Biochemist: The target is a DUF5666 domain-containing protein from unclassified Rhodobacterales, possibly just one domain of it.

Target sequence: MRRIPLAITALALLASACAAPEPVVVSSETTAQMRGVIEIIDPVTRQVVVRGEDGRAVTVTLPPEARNFDQLKPGDRVAAIYAESVAARMATPDDRRETVIGTAAGRAPVGAAPGAAAGMALTSVVTWVGYDSATMIATFTGPTGLTHSVAVPAEMRAFAAARRPGDLVAIDYSEAMAIGVEKIGG

Starting 64-residue minibinder: MKYLFFLIIMGRVQIFANATKEDLKELLKMTRKIIKYEDEGDKKKYEKEMKKHAEFVNELRKKQ

Computed backbone of the complex, before any changes:
């Protein structure tokens, strides 16, 4: 599987980084194309754990647009494709909060029942609290006033370590997803 | 935007090379608590559980 959303995200990030003295933009991209067996389903959170034959586990949180969630059960074989990009940069005065409902783009995996593809993109400005380099955990206050702690991917740790309390950080997020049940022996 | 920000920032998909089923049950249980505390407006419990979740994700990633 090629990383199609990465190319689109990277172009947008590069364009925005051309302003004023040397803004640093860092990003982390995840893509997955996998087949596996459903190990856990949580109907309250809509989370599904899929175990591949290589032993890797993938946790997936299905959006409400995934029409087939109620049909999924432990033991089902599924195929999924997923791409996401998270980027961080210092905020500028032009940054604003917005949620963009992305246009769905994607294909059902080979052999899967008809599936929906969904995508979204958003930018959020957060207020930095700190980064603990011993645990690689960043803490920041979101737009609603809640303070969040997140494990920082390796690609973003140098950026996180260079922030100071009170810094305004823009986080750009995008995703595309498709998942479906395969009719392979049932 | 319910249970929103941490799911969006952490991504809807997390990949673990060596996590057991029991590890993943615990991770999902933390997510249930985070959602519950956000719904209740309990900022202190939300922030504490969010930190526990982030620490546990890092522990699971180290099992590679």

How does the binder sit?

Structural biologist: Every structure and binding outcome here is a prediction, with no measurement behind it. Binder residues Arg12 to Phe16 run along the target strand from Ala57 to Thr61, pairing backbone to backbone. The binder's first helix lies against target Leu122 and Tyr173, its second against Ile40, Gln47 and Val49, and its third against Ile137 and Leu146 to Val150.

Biochemist: What is the net effect on binding of substituting L7T, V13L, L28K and E47T?

Structural biologist: A large predicted loss. The binder's strand residue 13 leaves target Val60 for Thr30, Ala32 and Val58, while Lys28 trades target Ile40 and Gln47 for Asp42. Binder Thr7 reaches target Tyr173, but Thr47 drops a hydrogen bond to target Thr147. Lost hydrophobic packing may contribute, though no substitution is isolated.

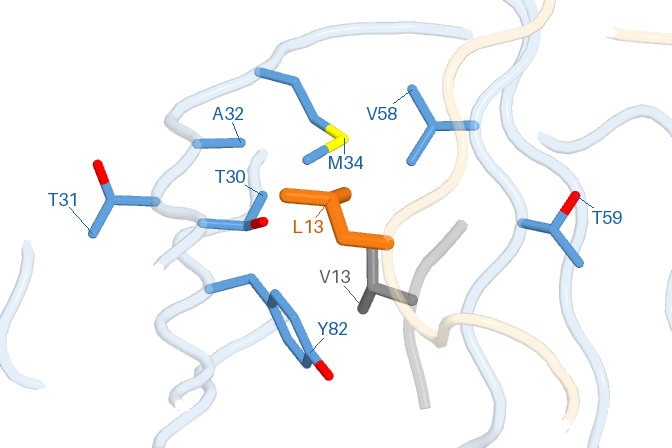
V13L near target Ala32, Val58 and Tyr82, with the old side chain gray, the new one orange and target residues blue. Only one of the repeated predictions is pictured each time, with dashes for its possible hydrogen bonds; only those that persist from model to model count as bonds in the text.

Biochemist: Would I15V, A19Q, L28F and N58Q disrupt binding?

Structural biologist: Yes, it is predicted to weaken. Binder Phe28 spreads onto target Asp42, Val49 and Thr59, but the shorter Val15 loses target Arg56. Binder Gln19 and Gln58 preserve the existing hydrogen bonds. Broader contact need not mean a better fit.

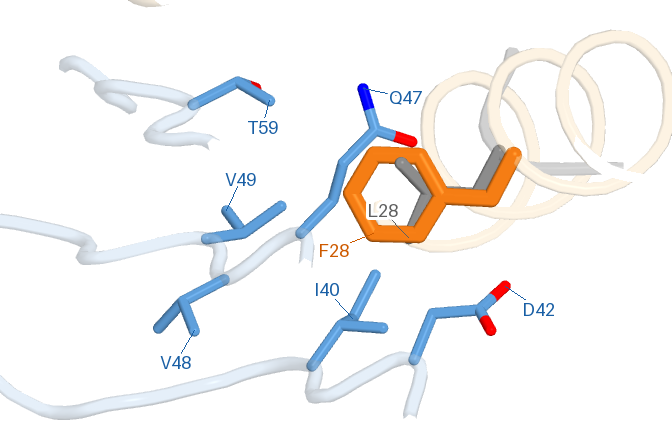
L28F with target Ile40, Asp42, Gln47 and Val49.

Biochemist: Tell me whether V13I, L24H and H53Y affect binding.

Structural biologist: They seem to: modelled binding weakens. Binder Ile13 shifts from target Val60 to Val58, and Tyr53 stays off the interface. Binder His24 hydrogen-bonds to target Thr59, but sets a polar ring against Val49 and Ala57, which may be unfavorable.

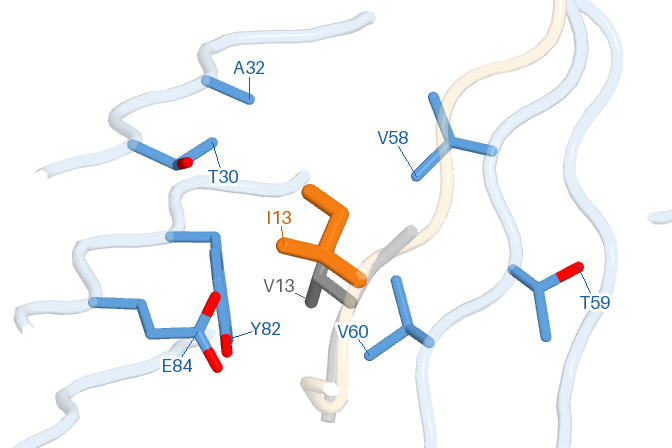
V13I with target Val58, Val60 and Tyr82.

Biochemist: Estimate whether L24I improves, impairs or maintains binding.

Structural biologist: It likely improves predicted binding. In the binder's second helix, Leu24 touches only target Val49, whereas isoleucine also reaches Ile40, Ala57 and Thr59. Branching nearer the backbone seems to suit this largely nonpolar patch. This becomes the best design so far, and Ile24 carries forward.

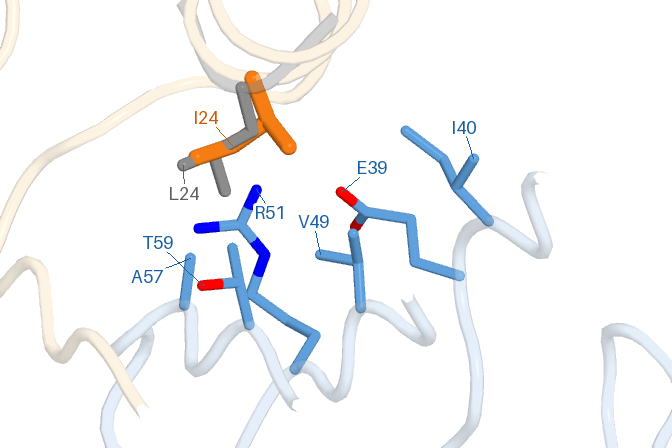
L24I with target Ile40, Val49, Ala57 and Thr59.

Biochemist: How would you classify L28H, added to that design?

Structural biologist: As strongly affinity-reducing in the prediction. Binder His28 hydrogen-bonds to target Asp42 and Gln47 but gives up leucine's contact with Ile40, and binder Ile24 slips off target Thr59. The polar bonds apparently cannot repay the lost packing.

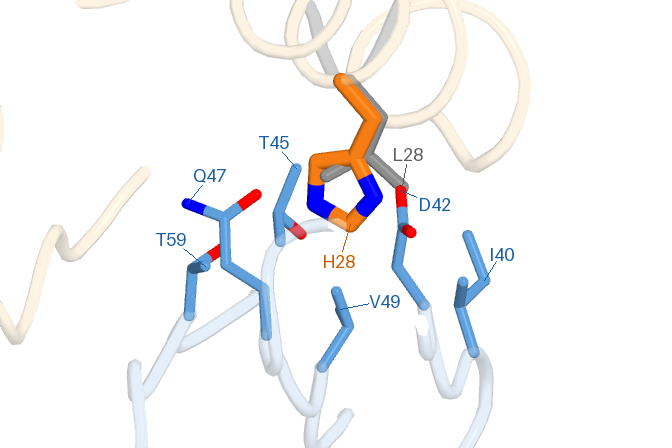
L28H with target Ile40, Asp42 and Gln47.

Biochemist: What is the net effect of I9R, A54T and R61K on the best design so far?

Structural biologist: A computed loss in binding. Binder Arg9 bonds to the backbone of target Ser149 but abandons Phe140 and His148. In the binder's third helix, Thr54 loses alanine's fit against target Ile137 and Val150, and Lys61 makes no lasting contact. This face probably prefers nonpolar partners.

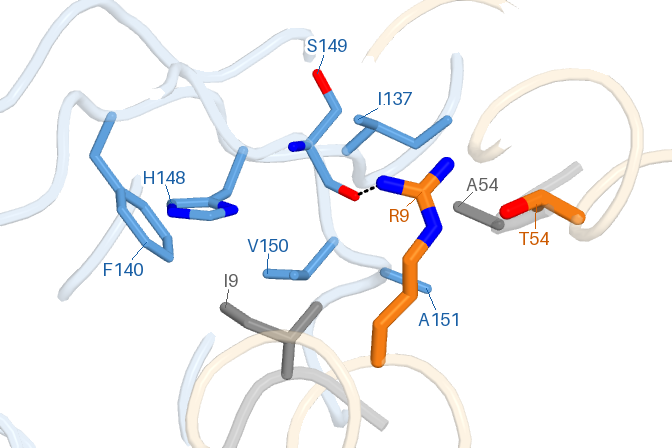
I9R and A54T with target Ile137, Phe140, Ser149 and Val150.

Biochemist: Would Y3L, T20A and K43S disrupt binding?

Structural biologist: Yes, predicted binding drops. Binder residues 3 and 20 have little contact before or after. Ser43 only grazes target Leu146, where the long lysine rests, and binder Glu47 loses its hydrogen bond to target Thr147. The cause remains uncertain.

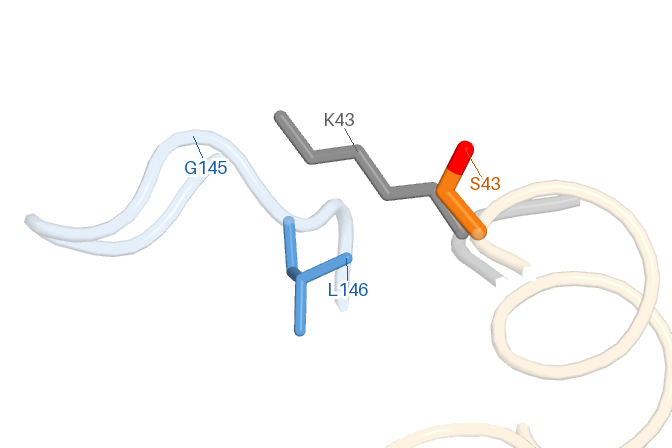
K43S with target Gly145 and Leu146.

Biochemist: Do Y3M, L28H and Y46F together affect binding?

Structural biologist: They appear to weaken it in the model. Binder His28 again leaves target Ile40, Phe46 lacks the hydroxyl that bonds to target His148, and Met3 stays clear. The contacts don't explain why the loss is milder than with L28H alone.

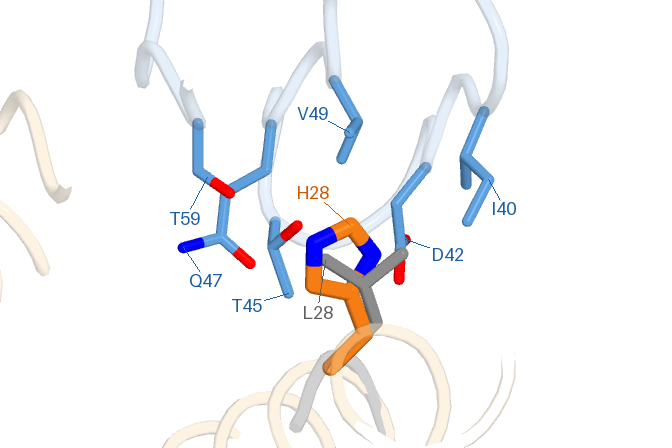
L28H with target Ile40, Asp42 and Gln47.

Biochemist: What is your estimate for I15T, L28V, K51G and R61K?

Structural biologist: They likely impair computed binding. Binder Thr15 only brushes target Arg56 and Val58, Val28 exchanges target Ile40 and Gln47 for Asp42, and Gly51 loses target Ser149. Shorter side chains seem to fall short of their partners, and glycine may also loosen the helix.

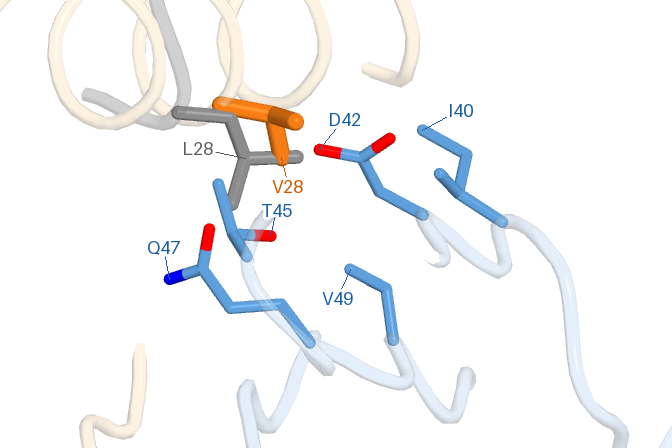
L28V with target Ile40, Asp42 and Gln47.

Biochemist: Classify the design with I24T, E47K and E55A.

Structural biologist: Strongly affinity-reducing, by prediction. Binder Thr24 retains only target Val49. Threonine branches like isoleucine but is smaller and polar, so branching alone seems insufficient. Binder Lys47 also loses the hydrogen bond to target Thr147, and Ala55 hardly reaches target Ile137.

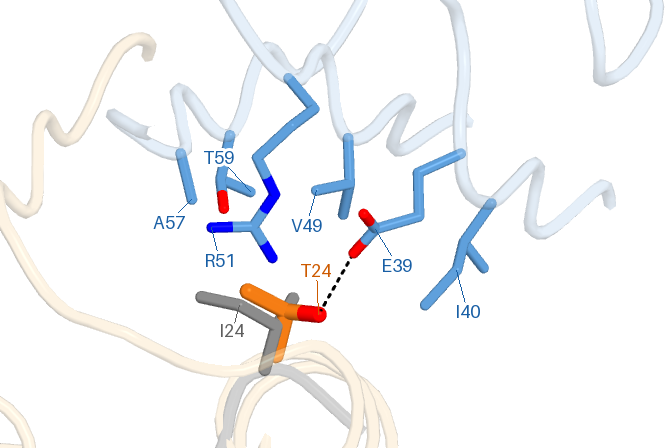
I24T with target Ile40, Val49, Ala57 and Thr59.

Biochemist: What is the net effect of M10Q alone?

Structural biologist: A predicted loss in binding. Neither side chain at this position in the binder's first helix holds a steady contact with the target. Elsewhere binder Phe16 gains target Thr59 and Lys51 loses target Ser149, which offers no clear explanation.

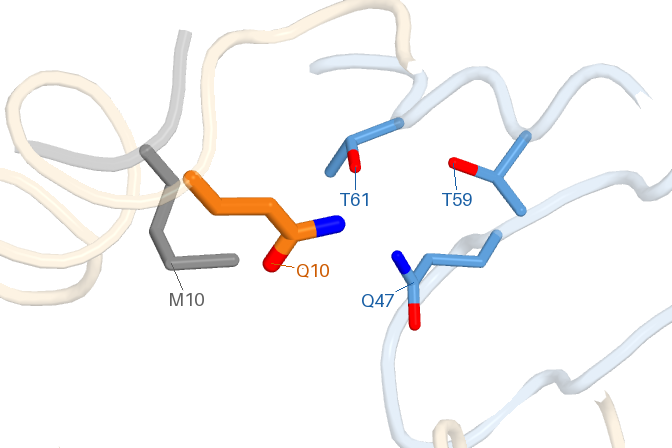
M10Q with target Gln47, Thr59 and Thr61.

Biochemist: Would I15V, F16R, A19E and I24M disrupt binding?

Structural biologist: Yes, severely in the model. Binder Arg16 and Glu19 keep their backbone bonds, but Val15 leaves target Arg56 and Val58 for Tyr82, and flexible Met24 loses target Ile40 and Thr59. Binder Arg61 also nears target Arg157, a possible repulsion.

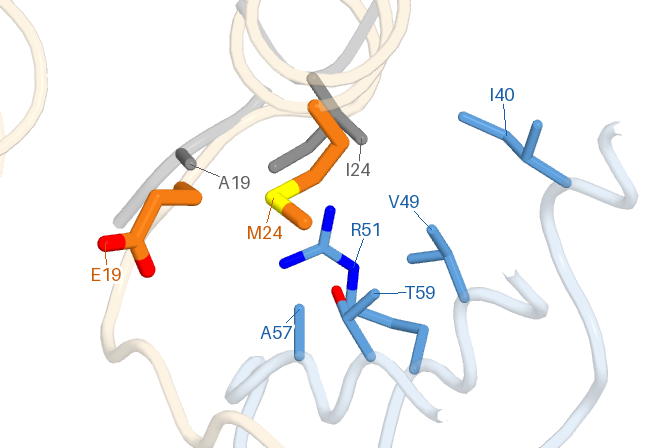
I24M and A19E with target Ile40, Val49, Arg51 and Ala57.

Biochemist: Tell me whether L4F, L7T and K21N affect binding.

Structural biologist: They seem to: predicted binding falls sharply. Binder residue 4 moves from target Met120 to Leu122, and Thr7 loses target Thr61. Binder Asn21 hydrogen-bonds to target Glu39 and Arg51, replacing lysine's packing on Glu39 and Ile40. This may be another poor trade of packing for polar bonds.

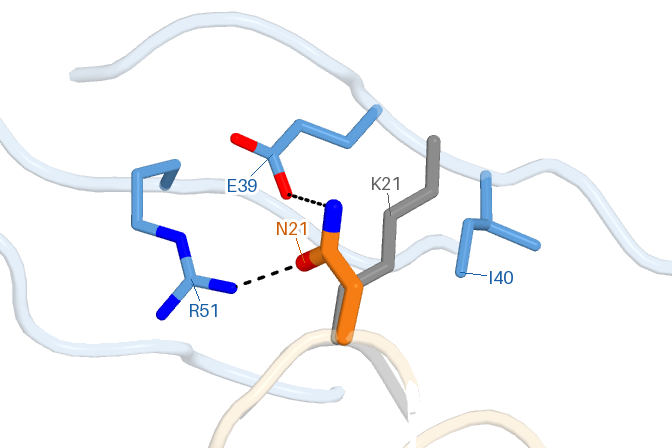
K21N with target Glu39, Ile40 and Arg51.

Biochemist: Estimate the effect of M10Q, I15Q, A17P and K43A.

Structural biologist: They likely improve modelled binding. Binder Gln15 keeps isoleucine's packing on target Arg56 and Val58 while adding hydrogen bonds to Arg56 and Tyr82. Binder Gln10 now touches target Val150, Pro17 may stiffen the loop after the strand, and Ala43 largely releases target Leu146. Gln15 is a plausible contributor, but isn't isolated. All four join Ile24 in the best design so far.

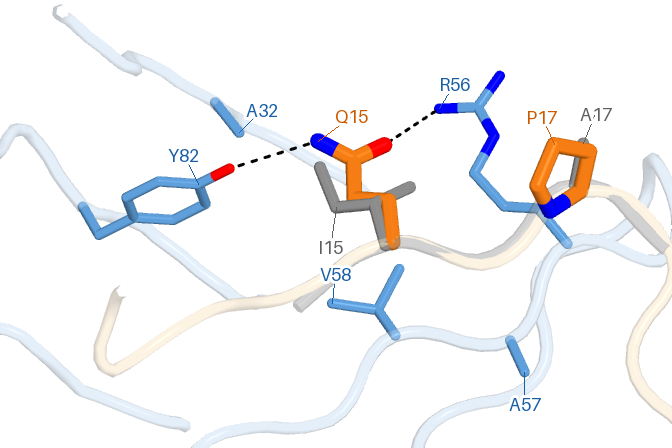
I15Q and A17P with target Arg56, Val58 and Tyr82.

Biochemist: How would you classify V13Q, Q15Y, K21N and M50S on that background?

Structural biologist: As strongly affinity-reducing in the model. Binder Gln13 and Tyr15 lose steady contact with the target, and the backbone bonds from binder Arg12 and Phe16 to target Thr61 and Ala57 disappear. Binder Asn21 and Ser50 again swap packing for hydrogen bonds. The strand pairing seems to depend on well-fitting side chains.

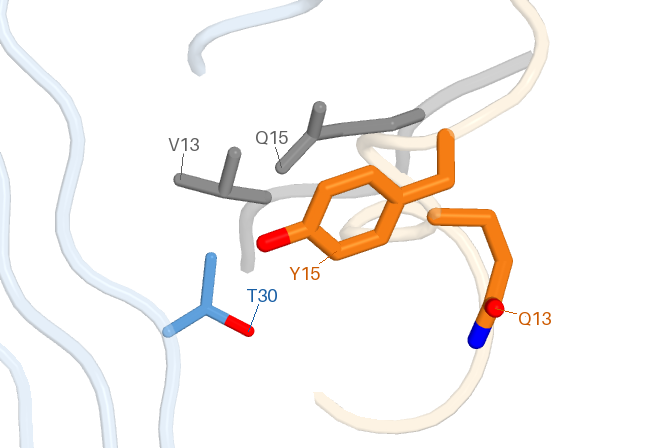
V13Q and Q15Y near target Thr30, with the old binder laid onto the new pose.

Biochemist: What is the net effect of L4R, D23E and F56Y?

Structural biologist: A predicted gain in binding. None of these binder positions steadily touches the target before or after, so the effect may be indirect. Binder Tyr3 gains target Ile101 and Thr103, although Gln10 loses target Val150 and Ile24 loses target Thr59. All three substitutions carry forward into the best design so far.

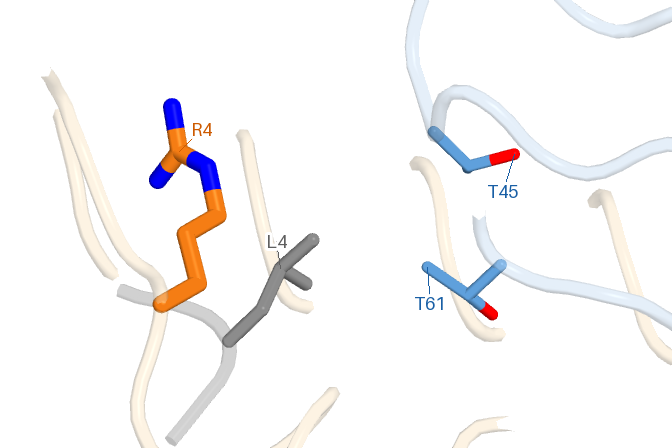
L4R with target Thr45 and Thr61.

Biochemist: Would Y3V, I8V, F16L and E55I disrupt binding?

Structural biologist: Yes, the computed loss is large. Binder Tyr3 lies across target Pro64, Glu65, Ile101, Thr103 and Met120, hydrogen-bonding to Glu65, whereas valine reaches only Ile101. Binder Val8 and Ile55 keep their partners, but Leu16 loses target Thr59. Removing the aromatic rings plausibly costs useful packing.

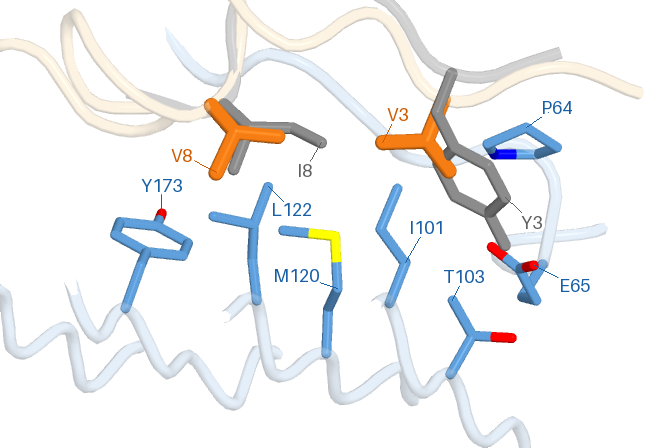
Y3V and I8V with target Glu65, Ile101, Met120, Leu122 and Tyr173.

Biochemist: Which design is best overall?

Structural biologist: The one with L4R, M10Q, I15Q, A17P, D23E, L24I, K43A and F56Y. It is predicted to bind far better than the start, with a confidently modelled interface.

Its sequence is: MKYRFFLIIQGRVQQFPNATKEEIKELLKMTRKIIKYEDEGDAKKYEKEMKKHAEYVNELRKKQ

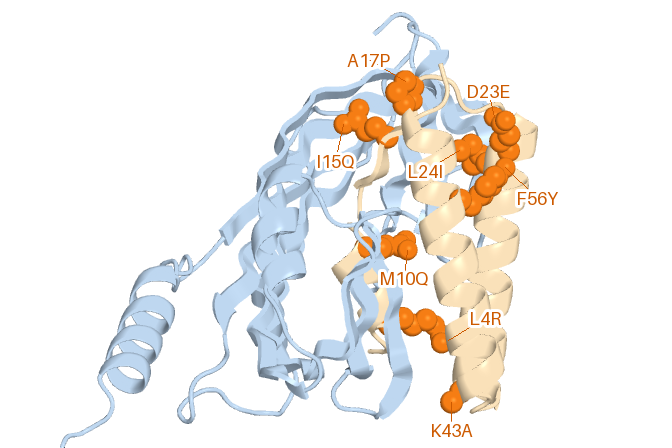
The final complex, with the target pale blue, the binder pale orange and side chains that differ from the start as orange spheres.

Biochemist: What does this target want from a binder?

Structural biologist: The predictions favor a strand paired with target Ala57 to Thr61. Along it, binder Arg12 forms a salt bridge with target Glu175, Val13 fits against target Val60 and Tyr82, and Gln15 both packs and hydrogen-bonds.

Around that strand, they favor aliphatic binder residues: Ile24 on target Val49 and Ala57, Leu28 on Ile40, Ile8 on Leu122 and Tyr173, and Ile9 and the small Ala54 on Val150. Binder Tyr3 and Tyr46 each offer a ring and a hydroxyl, to target Glu65 and His148 respectively, while Lys21 lies along target Glu39 and Ile40.

They disfavor enlarging binder residue 13, shortening residue 15, and buying hydrogen bonds at the expense of packing, especially at 28. Most substitutions come in groups, so the clearest single-position preferences are isoleucine over leucine at 24 and leucine over histidine at 28.